# Nanobody mutations against Haemophilus influenzae competence protein c

Target, competence protein c: MNKQIQRLAARNGLSQHLRWEMGQKPILHLQLTGHFEKTKTFLTALLANSSQLSVSRLQFIKPEDSPLQTEIIFQLDKETK

Starting nanobody, numbered sequentially along the chain: QVQLVESGGGSVQAGGSLRLSCAASGKTLGILAAGWFRQAPGKEREGVAALFTLLGKTYYADSVKGRFTVSLDNAKNTVYLQMNSLKPEDTALYYCAASHVFDPNILAPSNYDYWGQGTQVTVSA

Backbone model:
């Protein structure tokens, strides 16, 4: 899963930082840095193709004099029928 | 900041239709959730219909499923609510709301940062 996310981010010219918060329901914290349109392309592809990840939060952050940052929190779901 | 202006409210007989519009202006880039809420006198504000703008996925309260349709025109930064088969129980002040944050509880009013002033919908028997 990490390799897939990292490859997709690289294809879209995005820097990524990811960390797992482990527990009974694992939580993935993903931070992206890069152009807004490339970020949208990445997120659209990831969310359309990832049945195991539920988005718990998604937010765009544009600091002054810095590239767009995107924060996403995923919860890893059990497979359902 | 984001400004939201509703229009299209009015009076209609039961069984009729209305289309509400919500024009967004200001820092509209990055709005991830947009939707419609309503409040009847003496009742709490409730979610009616909303969409996750990134994927275009729509969400509806059970009371309006099959009768109401929410949609987005990205070119006009405008969210619509098509209301068909209106009932007297749909009488309320209708609000447009938006957020730069997506939360899966998308029909919860507490998850929205920006609100319009509201437009009245009155459905007579």

All structures and binding outcomes here come from computation, and none has been measured.

## Leu55 to Arg

The first variant mutates binder Leu55, in CDR2, to Arg. The starting design has no reliable pose, so the leucine has no assignable contacts. The variant comes out behind in the prediction. It also lacks a dependable pose, leaving the decline unexplained, and the start remains the running best.

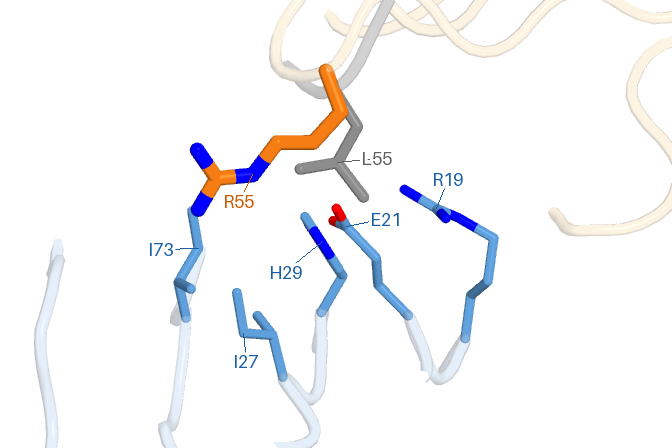
Leu55 to Arg, with the old binder laid onto the new pose near target Arg19, Glu21 and Ile27 (old side chain gray, new one orange, target blue). These views use one predicted model apiece and draw its polar contacts as dashes; only those that persist from model to model count as bonds in the text.

## Leu54 to Gly

Binder Leu54, also in CDR2 and without known contacts, becomes Gly. This is predicted to weaken binding and is dropped. Glycine removes a hydrophobic side chain and loosens the backbone, but without a settled pose neither effect can be identified as the cause.

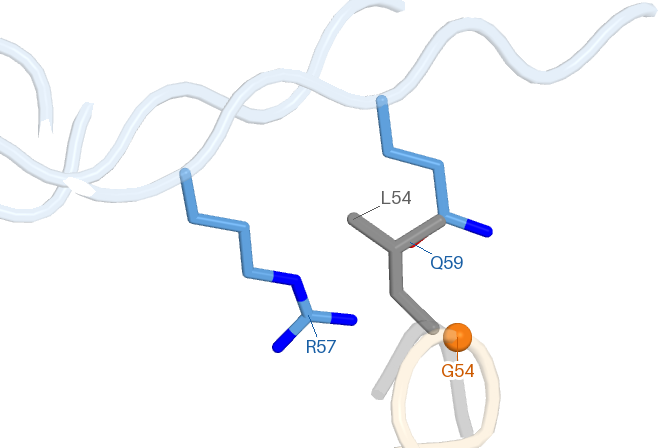
Leu54 to Gly, with the old binder laid onto the new pose near target Arg57 and Gln59.

## Phe102 to Tyr and Pro104 to Val

Two CDR3 residues with no established contacts change together: Phe102 to Tyr and Pro104 to Val. The pair is predicted to boost binding greatly, and the variant becomes the running best.

A defined interface appears. Tyr102 lies against the target strand from Val55 to Leu58 and makes a backbone-to-backbone hydrogen bond with Leu58. Val104 rests on target Ser56 and bonds to it in the same way. This suggests that CDR3 pairs with the strand's edge. Valine favors an extended backbone and has the amide hydrogen that proline lacks, but neither mutation can be credited alone.

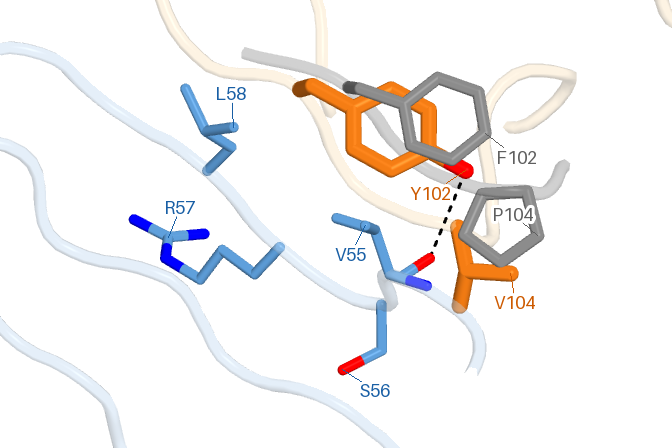
Phe102 to Tyr and Pro104 to Val, with target Val55, Ser56, Arg57 and Leu58.

## His100 to Arg

Binder His100, a CDR3 residue that only grazes target Gln59, is mutated to Arg. The variant comes out ahead in the prediction and takes over as the running best. Arg100 brushes target Leu58 and Gln59, contacts too light to explain the gain.

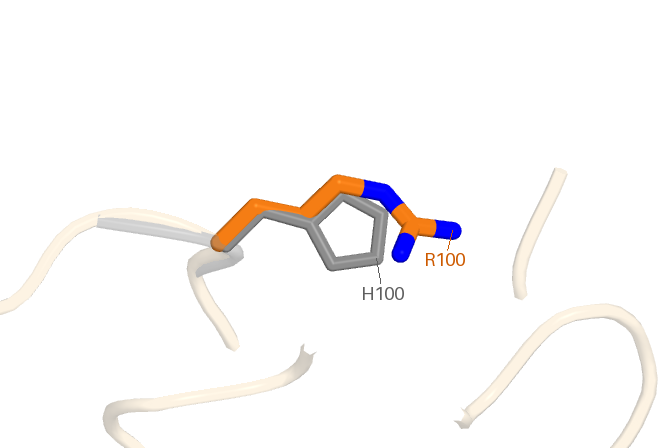
Close-up of His100 to Arg, with no target residue near enough to draw.

## Arg100 to Met and Tyr102 to Leu

This variant combines Arg100 to Met, at the interface margin, with Tyr102 to Leu, where the binder covers target Val55 to Leu58. Predicted binding weakens sharply, so both are discarded. The pose becomes unreliable. Losing the broad aromatic ring is a plausible cause, though the methionine may contribute.

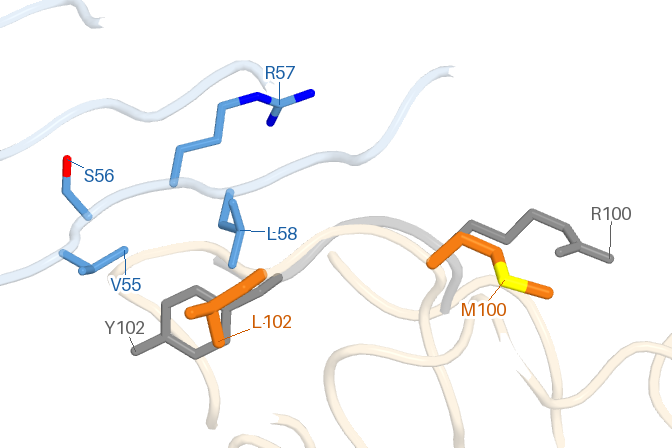
Arg100 to Met and Tyr102 to Leu, with target Val55 to Leu58.

## Val104 to Glu

Binder Val104, which sits against target Ser56 and bonds to its backbone, becomes Glu. The variant falls far behind in the prediction, and no convincing pose remains. Glutamate could make the same backbone bond, so the side chain probably matters: a flexible, charged group may support strand pairing less well than compact, branched valine. Val104 stays.

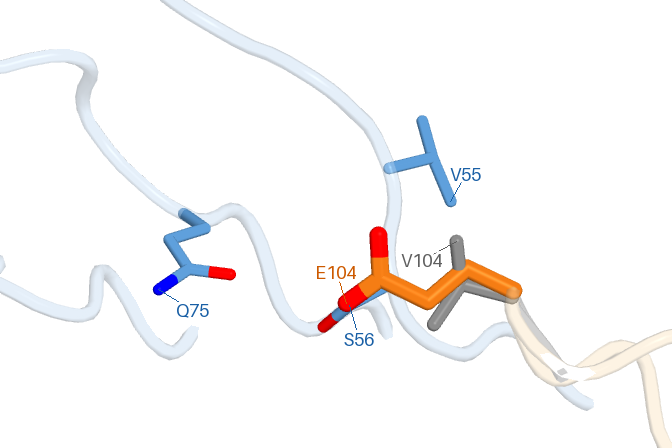
Val104 to Glu, laid onto the earlier design's pose beside target Val55, Ser56 and Gln75.

## Phe52 to Leu

In CDR2, Phe52 has only a glancing contact with target Leu58 and is mutated to Leu. The mutation is predicted to diminish binding severely and is not kept. The variant has no secure pose. So faint a contact hardly explains this, and the ring may also support the binder's own loops.

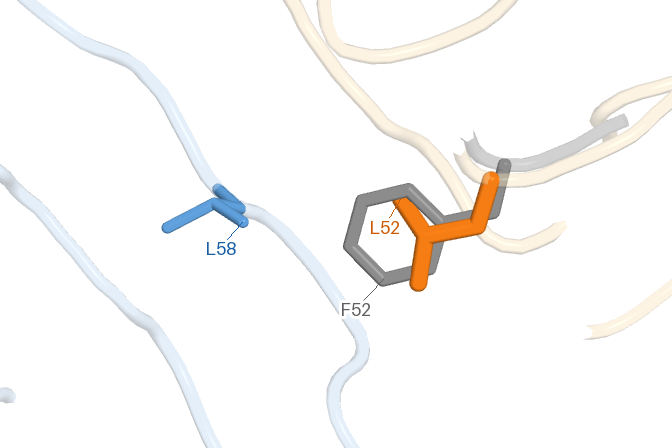
Phe52 to Leu, with target Leu58.

## Leu32 to Phe

Binder Leu32, in CDR1, lies against target Leu58, Gln59 and Phe60. Mutating it to Phe is predicted to strengthen binding, giving a new running best.

Phe32 keeps those contacts and also reaches Phe36 on a target helix. Elsewhere, binder Phe52 now sits firmly against target Leu58, and binder Leu55 meets target Leu43. The larger ring probably fills the hydrophobic space between strand and helix more completely and helps CDR2 settle.

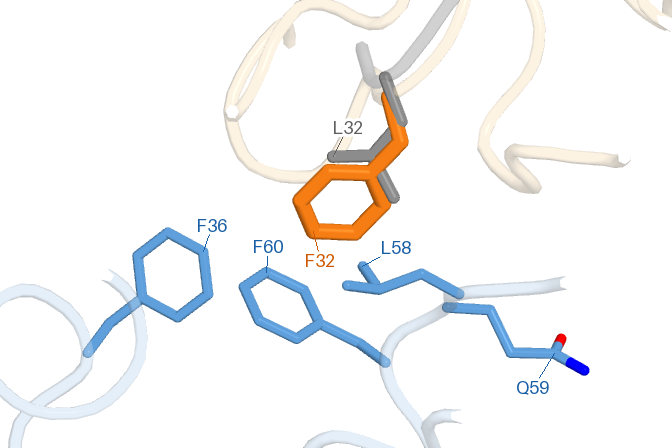
Leu32 to Phe, with target Phe36, Leu58, Gln59 and Phe60.

## Tyr102 to Glu

Binder Tyr102, which spans target Val55 to Leu58 and bonds to the Leu58 backbone, changes to Glu. The prediction puts this variant far behind, with no trustworthy pose, and Tyr102 is retained. Although target Arg57 offers an opposite charge nearby, glutamate apparently cannot replace the ring's broad contact with a partly hydrophobic surface.

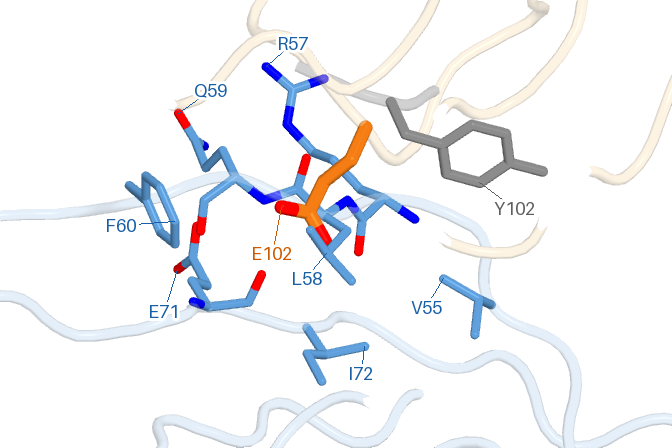
Tyr102 to Glu, laid onto the earlier design's pose among target residues including Val55, Arg57 and Leu58.

## Arg100 to Tyr

Binder Arg100, in light contact with target Leu58 and Gln59, becomes Tyr. The variant comes out about level in the prediction, so the running best keeps Arg. Tyr100 skims the same two residues. This peripheral position seems not to require a positive charge.

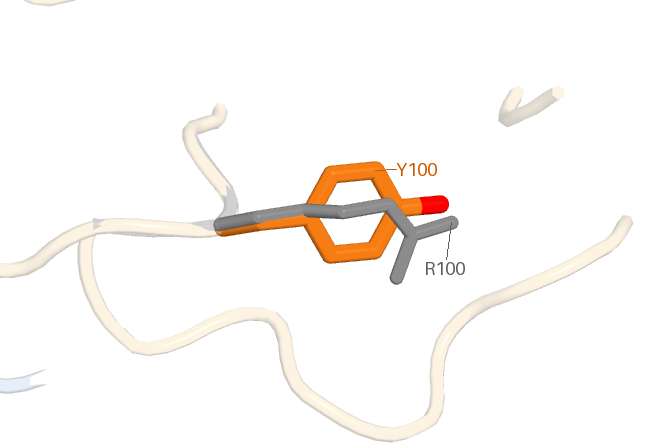
Close-up of Arg100 to Tyr, with no target residue near enough to draw.

## Tyr102 to Met and Val104 to Gln

Tyr102 to Met and Val104 to Gln alter both CDR3 residues that bond to the target backbone, at Leu58 and Ser56 respectively. Together they are predicted to weaken binding greatly, and neither is carried forward. The pose is again uncertain. Two flexible side chains may hold the loop against the strand less well than a ring and a branched residue, but their effects cannot be separated.

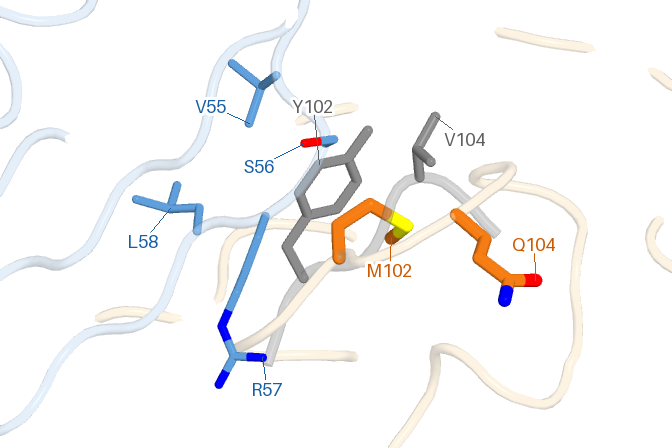
Tyr102 to Met and Val104 to Gln, with target Val55 to Leu58.

## Phe52 to Val

Binder Phe52, now nestled against target Leu58, is mutated to Val. Predicted binding drops steeply, and the running best is unchanged. No reliable pose is found. As with leucine, hydrophobicity alone seems insufficient without the ring's reach and flat shape.

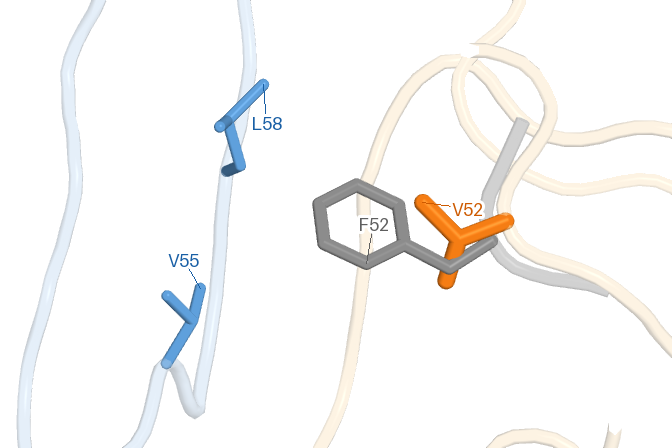
Phe52 to Val, laid onto the earlier design's pose near target Val55 and Leu58.

## Phe52 to Gly and Asp103 to Gly

This variant pairs Phe52 to Gly with Asp103 to Gly. The phenylalanine contacts target Leu58, while the CDR3 aspartate forms a salt bridge with target Arg57. The variant comes out far behind in the prediction and is set aside. It has no dependable pose, and neither glycine can supply the lost side-chain interactions. Since other Phe52 mutations are damaging alone, the salt bridge's importance remains unknown.

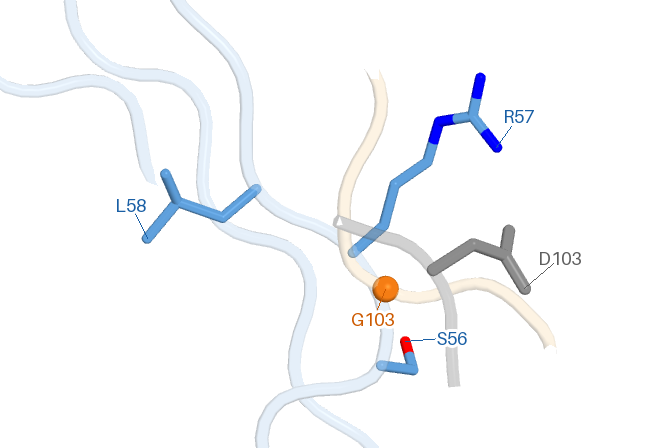
Asp103 to Gly, with the variant laid onto the earlier design's pose beside target Ser56, Arg57 and Leu58.

## Val101 to Asn

Binder Val101, in CDR3, lies against target Arg57 and Gln59 and changes to Asn. The mutation is predicted to diminish binding greatly, so Val101 stays. The pose becomes doubtful. Both target residues have polar tips, but valine probably rests on their nonpolar stems, which would suit asparagine poorly.

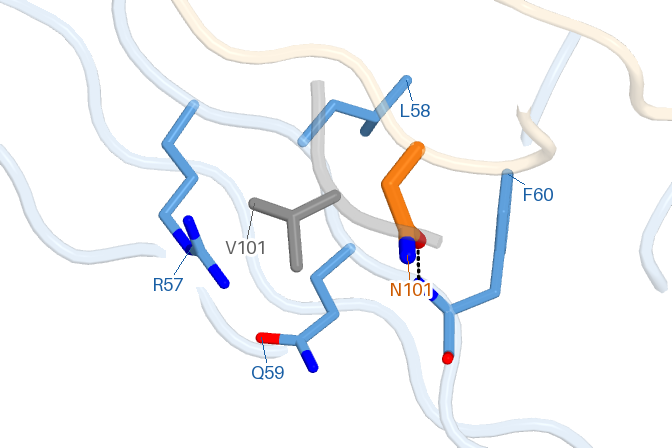
Val101 to Asn, with target Arg57 to Phe60.

## Val101 to Thr

The same valine, against target Arg57 and Gln59, is mutated to the similarly shaped Thr. This variant lands far behind in the prediction and is dropped. Thr101 keeps both contacts and even adds a hydrogen bond to Gln59, so the contacts alone do not explain the loss. Taken with asparagine, the result suggests that burying a polar group here costs more than a hydrogen bond repays.

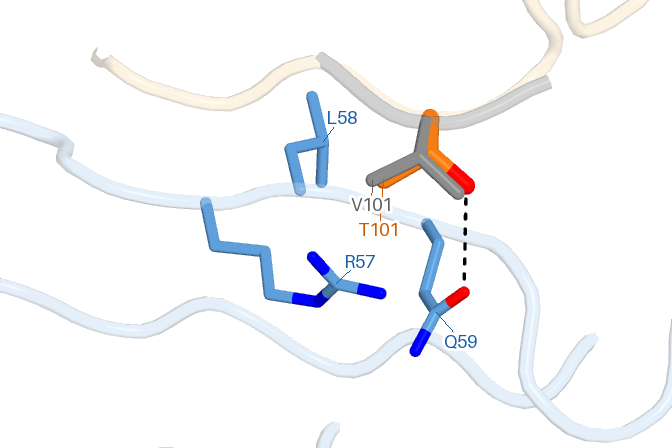
Val101 to Thr, with target Arg57, Leu58 and Gln59.

## Phe52 to Tyr

Binder Phe52, in contact with target Leu58, gains a hydroxyl by mutation to Tyr. The change is predicted to weaken binding sharply and is not adopted. No firm pose survives. Since smaller residues also fare badly, this position probably needs a close, nonpolar fit with no room for the hydroxyl.

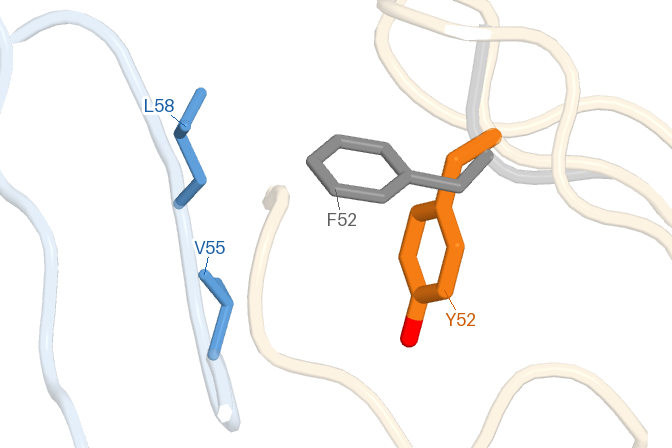
Phe52 to Tyr, laid onto the earlier design's pose near target Val55 and Leu58.

## The best design

The best design carries Leu32 to Phe, His100 to Arg, Phe102 to Tyr and Pro104 to Val. It comes out far ahead of the start in the prediction, and its interface is modelled with confidence.

Final sequence: QVQLVESGGGSVQAGGSLRLSCAASGKTLGIFAAGWFRQAPGKEREGVAALFTLLGKTYYADSVKGRFTVSLDNAKNTVYLQMNSLKPEDTALYYCAASRVYDVNILAPSNYDYWGQGTQVTVSA

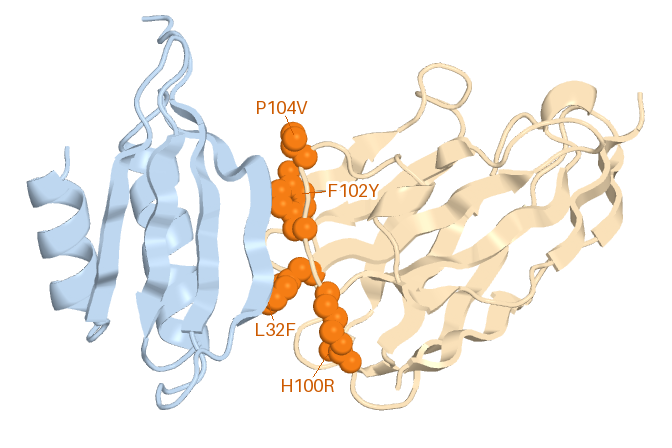
The final complex, with the target pale blue, the binder pale orange and side chains that differ from the start as orange spheres.

## What the target wants from a binder

The predictions favor a CDR3 that runs along the target's Val55 to Gln59 strand, with backbone hydrogen bonds to Ser56 and Leu58. On the binder, that means nonpolar Val101, aromatic Tyr102 and compact, branched Val104. Asp103 pairs with target Arg57, though it is never tested alone. At peripheral position 100, Arg does better than His, and Tyr about as well as Arg.

Beside the strand, the predictions favor hydrophobic contact. Binder Phe32 bridges target Phe36 and Leu58 to Phe60, and binder Phe52 meets Leu58. Binder Leu54 lies against the helical residues Phe36 and Lys40, and binder Leu55 against Leu43.

The predictions argue against polar residues at binder position 101, glutamate at 102 or 104, and either shrinking Phe52 or adding a hydroxyl to it. Gly54 and Arg55 are also disfavored, although that evidence comes only from designs without a reliable pose.